Designing a minibinder against a Pseudomonadota oxidoreductase

A leucine on a helix of the target, an oxidoreductase from Pseudomonadota, lies at the heart of this site, in a greasy patch edged with charged side chains. Our binder, 86 residues long, lays its first and third helices across it. All structures and outcomes here are predictions from a structural model, plausible but not tested by experiment.

Target sequence: MSETIAFIVRLPARHDHVRDLEQGLLEVLDAMAGEPDFVTTYLHQPPDDPDTFVLYEVWACSREHFMQHHLGKPYRQAYEAQLPQWLRAERSIEFLDLKRSYHAALAEAA

Starting binder: VNDEGYEWSLNELMGIHVVVMQLIDKFDAGEGDLDELRAALELLRRAARNVVRRSRSRFVREYAEVIEKVVDEYQRRVRHRKGLSR

Predicted structure:
């Protein structure tokens, strides 16, 4: 039985470090995308607050497995070491319980 | 300043976790300094307890529980390996 989790991450960057944070984040996301448990991640910036990155992440594993296994991956080390100096406020992570999903049968499957 | 009065941030905790996992990887490969790993595990546990005590976040509560399990497991393994090297 596969378990699926979802969560939202908010990363409010300091204005003078937005590009630094984005660069480091993309390196982590690129590595994450190769993990067997990885399902999808959408990276957004709100247009009224473009210094903030918002991620919606979906993984095919338990919350416990994600936190124990994926949060500790070595490819995260440089990012985690630098992140505090790039942020103007602490990151937030919020678990989401899936209520219902809708999918169009279109290009992503092709 | 030190652990006793210091308020750890979630960002700091997550950074300590990654570093500790690298020390664990060395330990699992039969390498590394056992005293360094032991001290790092103690730090990780203290940091997790400090953060969770001050947080109402479900993520933080669950994360701290995961950290406790990892630390318990590897503290046990370090004690066992030290016992064998006597």
């Amino acid at each position: 039985m596969s378990e699926t989790i979802a969560f939202i991450v908010r990363l409010p960057a300091r204005h003078d470090h937005v590009r630094d944070l984005e660069q480091g984040l993309l390196e982590v996301l690129d590595a994450m995308a190769g993990e067997p448990d990885f399902v999808t991640t959408y990276l957004h910036q709100p247009p009224d607050d473009p210094d903030t990155f918002v991620l919606y992440e979906v993984w095919a594993c338990s919350r416990e497995h994600f936190m124990q296994h994926h949060l500790g991956k070595p490819y995260r080390q440089a990012y985690e070491a630098q992140l505090p100096q790039w942020l103007r406020a602490e990151r937030s992570i919020e678990f989401l319980d899936l209520k219902r999903s809708y999918h169009a049968a279109l290009a992503e499957a092709a | 300043v030190n652990d006793e009065g210091y308020e750890w941030s979630l960002n700091e905790l997550m950074g300590i976790h990654v570093v500790v996992m690298q020390l664990i990887d060395k330990f699992d490969a039969g390498e590394g300094d056992l005293d360094e790993l032991r001290a790092a595990l103690e730090l990780l546990r203290r940091a997790a307890r400090n953060v969770v005590r001050r947080s109402r976040s479900r993520f933080v509560r669950e994360y701290a529980e995961v950290i406790e399990k990892v630390v318990d497991e590897y503290q046990r393994r370090v004690r066992h390996r030290k016992g064998l090297s006597r």

Each step edits the template, meaning the best binder so far.

1. The binder's L10, in helix 1, touches the target's E90 and makes a backbone hydrogen bond to it, while F59, in helix 3, rests on the target's M67, L71, I93 and F95. What do L10->N and F59->I do together? The variant comes out far behind in the prediction and is dropped. It has no reliable placement on the target. Both edits remove hydrophobic surface, so either could be responsible.

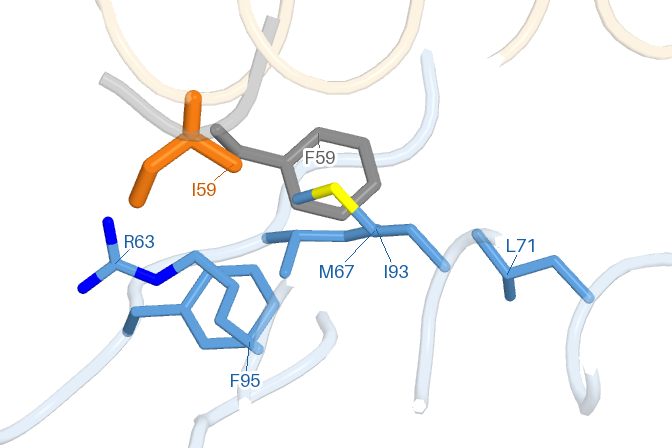
F59->I near the target's M67, L71, I93 and F95, with the old side chain gray, the new one orange and target residues blue. In every panel, a dashed line is a polar contact in that particular model; the text counts only contacts that most of the models share.

2. What about F59->R alone, on that same patch? This falls far behind, leaving the template unchanged. The model cannot settle where the binder sits, probably because a charged side chain suits these nonpolar neighbors poorly.

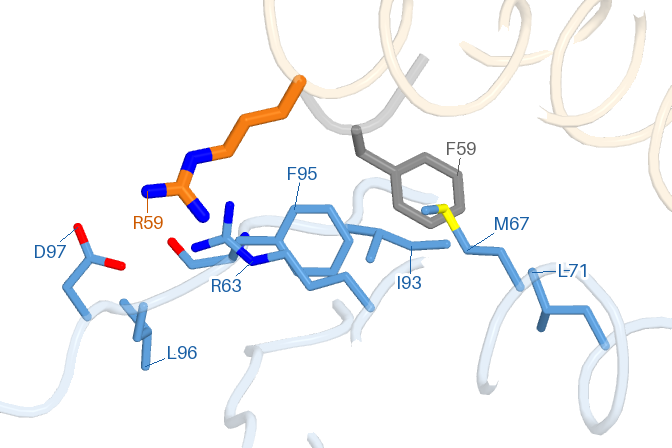
F59->R, overlaid on the earlier pose, near the target's R63, M67, L71, I93 and F95.

3. The binder's W8, in a loop, has no lasting target contact, and its R58, in helix 3, sits near the target's similarly charged R63. How do W8->F and R58->Q fare? They come out ahead, and both enter the template. F8 still makes no lasting contact, while Q58 grazes the target's R63 and F95. Relief of charge repulsion is a plausible reason, though neither edit is tested alone.

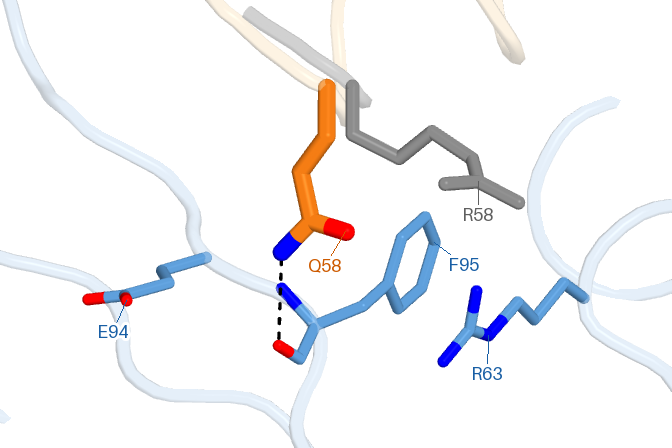
R58->Q beside the target's R63, E94 and F95.

4. In helix 3, the binder's V70 leans on the target's Q68. Does V70->L change anything? The prediction is about level, so valine stays. Leucine meets the same glutamine, and its extra carbon apparently adds little.

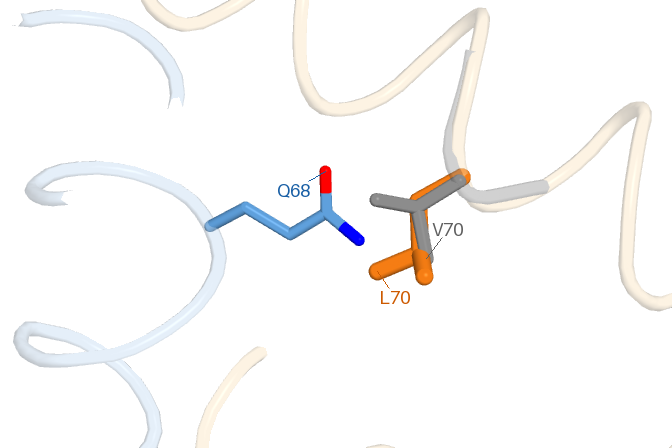
V70->L beside the target's Q68.

5. The binder's loop residue S9 just brushes the target's E90. What follows from S9->H? The variant lands far behind, and serine stays. No dependable arrangement of the complex emerges. So faint a contact does not explain the loss, though the loop may need a small residue.

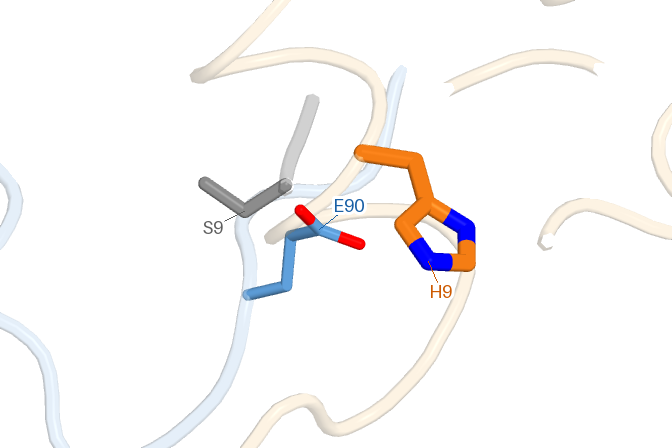
S9->H, overlaid on the earlier pose, near the target's E90.

6. In helix 3, E62 forms a salt bridge with the target's R63 and touches its M67 and F95, next to the patch under the binder's F59. What comes of F59->M with E62->R? The pair trails the template by a wide margin and is discarded. The binder's position becomes uncertain. Losing the aromatic ring could be to blame, as could setting arginine against arginine.

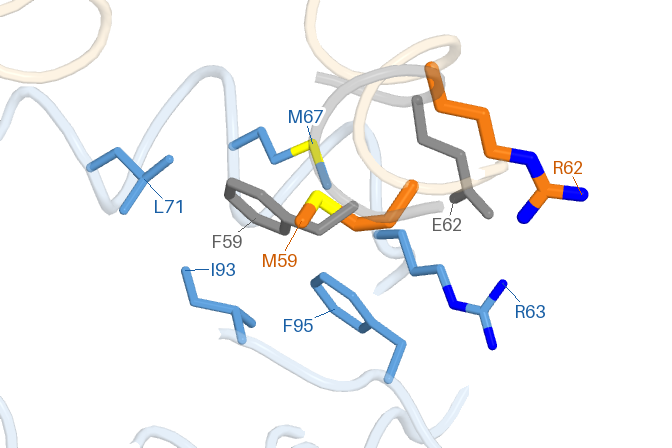
F59->M and E62->R near the target's R63, M67, L71, I93 and F95.

7. The template's Q22, in helix 1, touches the target's P74 and hydrogen bonds to its Q77. Where does Q22->T leave the design? It finishes roughly even, and glutamine stays. The shorter threonine hardly reaches Q77, suggesting that the hydrogen bond contributes little.

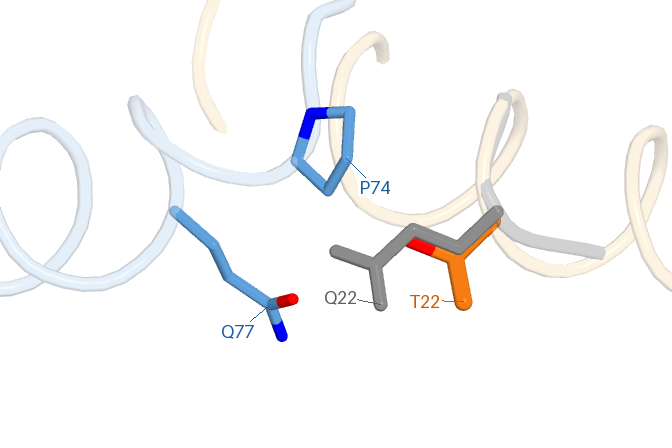
Q22->T near the target's P74 and Q77.

8. Midway along helix 1, H17 lies against the target's Q68 and L71, and V18 against the target's R76 and Q77. What happens with H17->S and V18->H? The design comes out far behind and is set aside. The binder shifts, with S17 skimming the target's Q68 and H18 meeting its G72 and P74. The binder's L10 loses the target's E90, and N11 gives up its hydrogen bond to the target's R91. N11 instead meets the target's E80 and A81, and the binder's M14 also reaches E80. Lost packing at 17, added bulk at 18, or both may displace the helix.

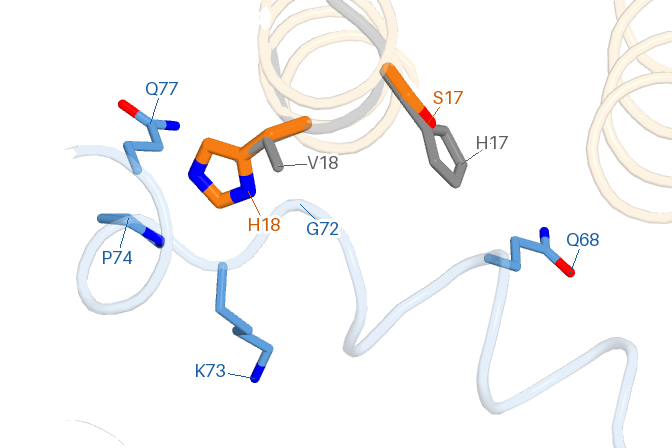
H17->S and V18->H near the target's Q68, G72, P74 and Q77, with the old binder overlaid on the new pose.

9. Back at the binder's F59, over the target's M67, L71, I93 and F95, how does F59->L do alone? The prediction puts it far behind, so phenylalanine remains. No convincing docking is found. Since leucine is also hydrophobic, the patch seems to need the size or flat face of the ring, which fits the isoleucine, arginine and methionine variants too.

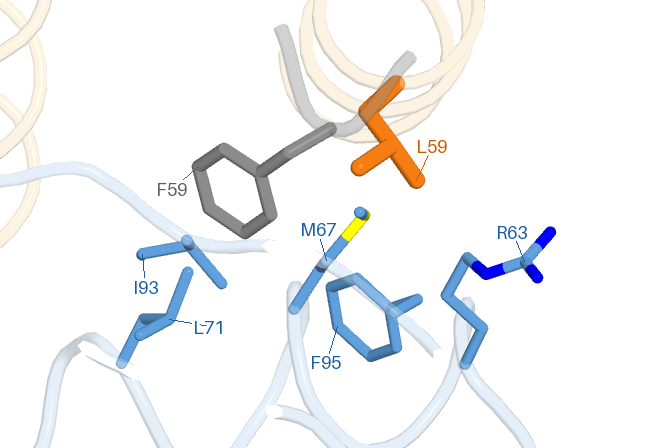
F59->L near the target's M67, L71, I93 and F95.

10. In helix 3, Y63 covers the target's M67 and L71, and K69 forms a salt bridge with the target's E64. What do Y63->M and K69->Y bring? They come out far behind, and neither is kept. M63 retains both neighbors, but Y69 loses the bridge and only grazes the target's Q68. The missing charge pair may be the cost, although methionine may also fill tyrosine's space less well.

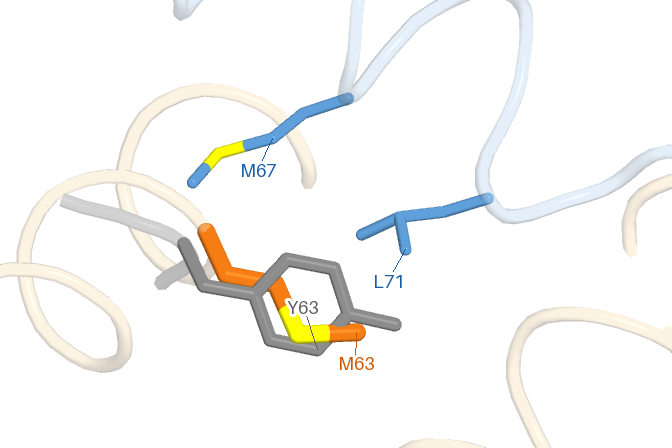
Y63->M beside the target's M67 and L71.

11. The binder's A29, in helix 1, has no regular contact with the target. Does A29->R matter? The result is close to a tie, and alanine stays. Arginine finds no partner either, presumably being too far from the interface.

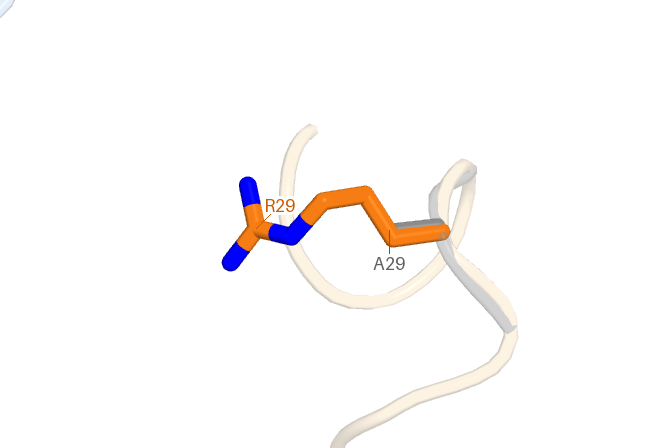
A29->R, with no target residue close enough to draw.

12. What if Q22->A trims the binder side chain that reaches the target's P74 and Q77? The variant runs about level, and the template stands. Alanine holds neither contact, which, like the threonine result, suggests they are dispensable.

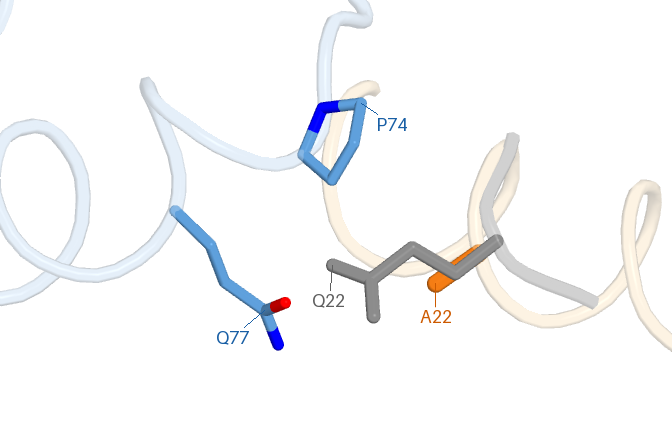
Q22->A near the target's P74 and Q77.

13. Early in helix 1, the binder's N11 hydrogen bonds to the target's R91. How does N11->D compare? It comes out ahead in the prediction and joins the template. D11 forms a salt bridge with R91, hydrogen bonds to its backbone, and nestles against both it and the target's L87. The new charge pair, gained with little change in shape, probably outweighs repulsion from the target's nearby E90.

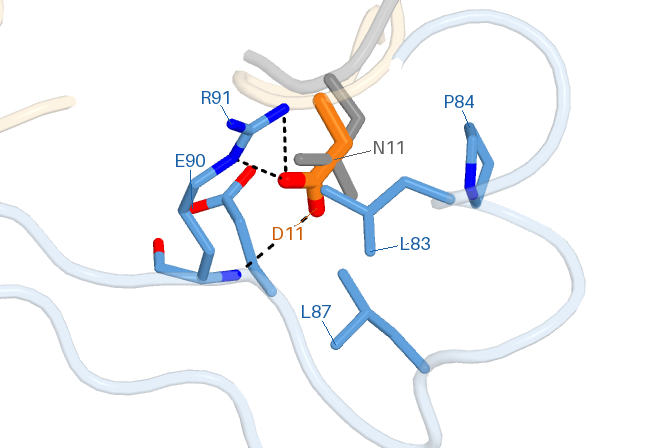
N11->D near the target's L87, E90 and R91.

14. Late in helix 1, the binder's D28 makes no sustained target contact. What does D28->E do? The prediction hardly moves, so aspartate stays. Glutamate keeps the charge and also lacks a partner, so the interface likely sees no difference.

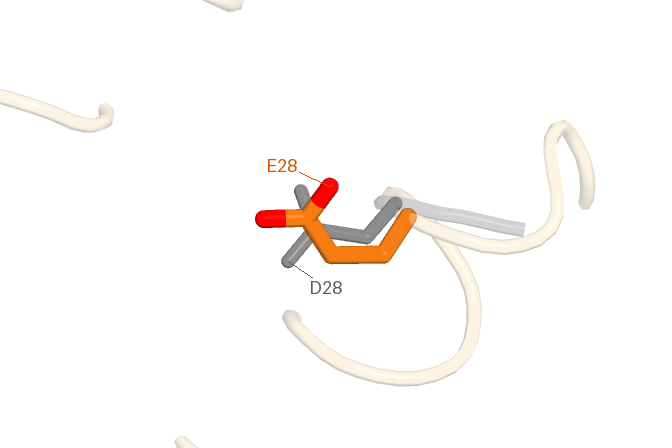
D28->E, with no target residue within drawing range.

15. In the current template, H17 rests on the target's L71. What is the effect of H17->Y? The variant pulls ahead and becomes the template. Y17 keeps L71, also presses against the target's Q68 and G72, and hydrogen bonds to the backbone of Q68. The longer, hydroxyl-tipped side chain appears to span this stretch of target helix better.

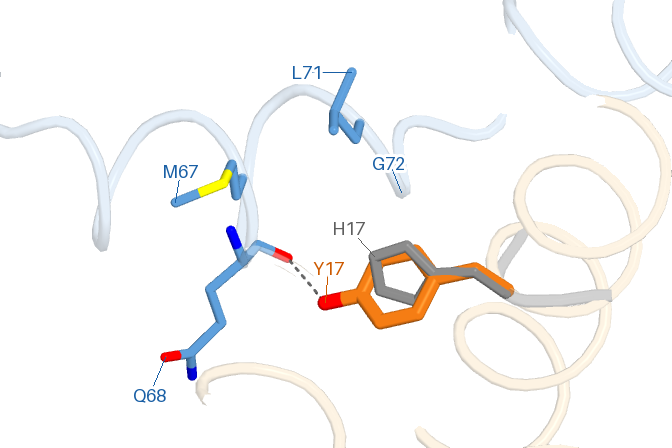
H17->Y beside the target's Q68, L71 and G72.

16. In helix 1, M14 reaches the target's L71, R91 and I93, while the binder's K69 pairs with the target's E64. How do M14->I and K69->F turn out? They fall behind and are dropped. I14 keeps L71 but trades R91 and I93 for the target's E80. F69 merely brushes the target's Q68, and the binder's E62 now lies near the like charge of E64. Isoleucine's shorter reach and the lost salt bridge could each contribute.

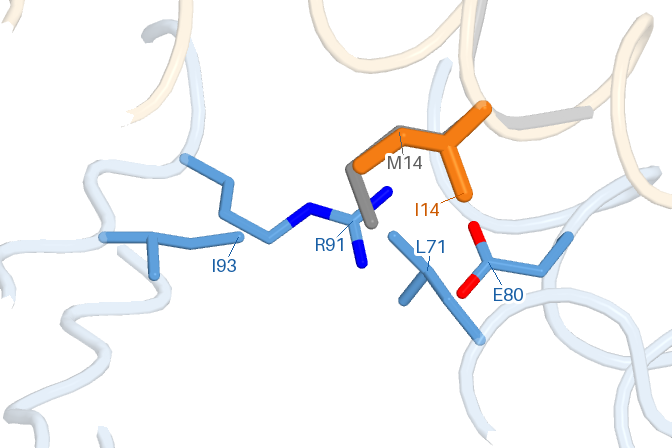
M14->I near the target's L71, E80, R91 and I93.

17. The binder's E62 and K69 form salt bridges with the target's R63 and E64, respectively. What becomes of E62->V with K69->R? This pair comes out behind, and the template holds. V62 touches the target's E64 and M67, while R69 scarcely meets E64. The binder's Y17 also loses its packing against the target's Q68, and F59 loses the target's L71. Both bridges are gone, a likely cost that cannot be divided between the edits.

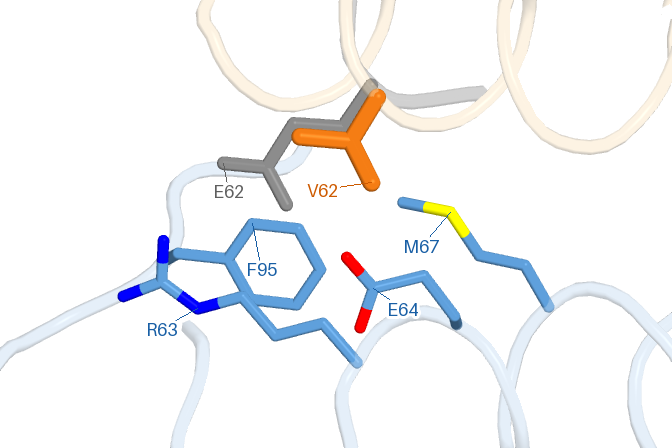
E62->V near the target's R63, E64, M67 and F95.

The best design is the template from step 15, carrying W8->F, N11->D, H17->Y and R58->Q. It comes out far ahead of the start in the prediction, with a confidently modelled interface.

Final binder: VNDEGYEFSLDELMGIYVVVMQLIDKFDAGEGDLDELRAALELLRRAARNVVRRSRSQFVREYAEVIEKVVDEYQRRVRHRKGLSR

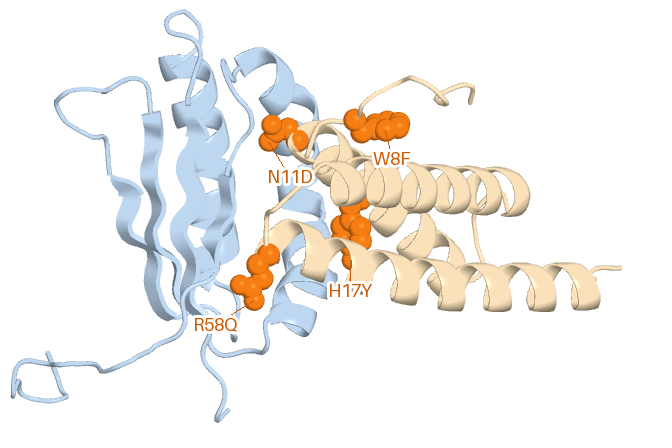
The final complex, with the target pale blue, the binder pale orange and side chains that differ from the start as orange spheres.

For this target, the predictions favor a hydrophobic center with matched charges around it. The binder's F59 covers the target's M67, L71, I93 and F95, flanked by the binder's M14, Y63 and V66. Tyrosine is favored at binder position 17, against the target helix, and aspartate at 11, facing the target's R91. The binder's E62 and K69 look worth keeping opposite the target's R63 and E64, although they, like the binder's L10, M14, V18 and Y63, are changed only in paired edits. Binder positions 22, 28, 29 and 70 tolerate the edits tried. The predictions argue against replacing the ring at 59, even with leucine, putting histidine at 9, shrinking 17 while enlarging 18, and giving up the salt bridges of helix 3.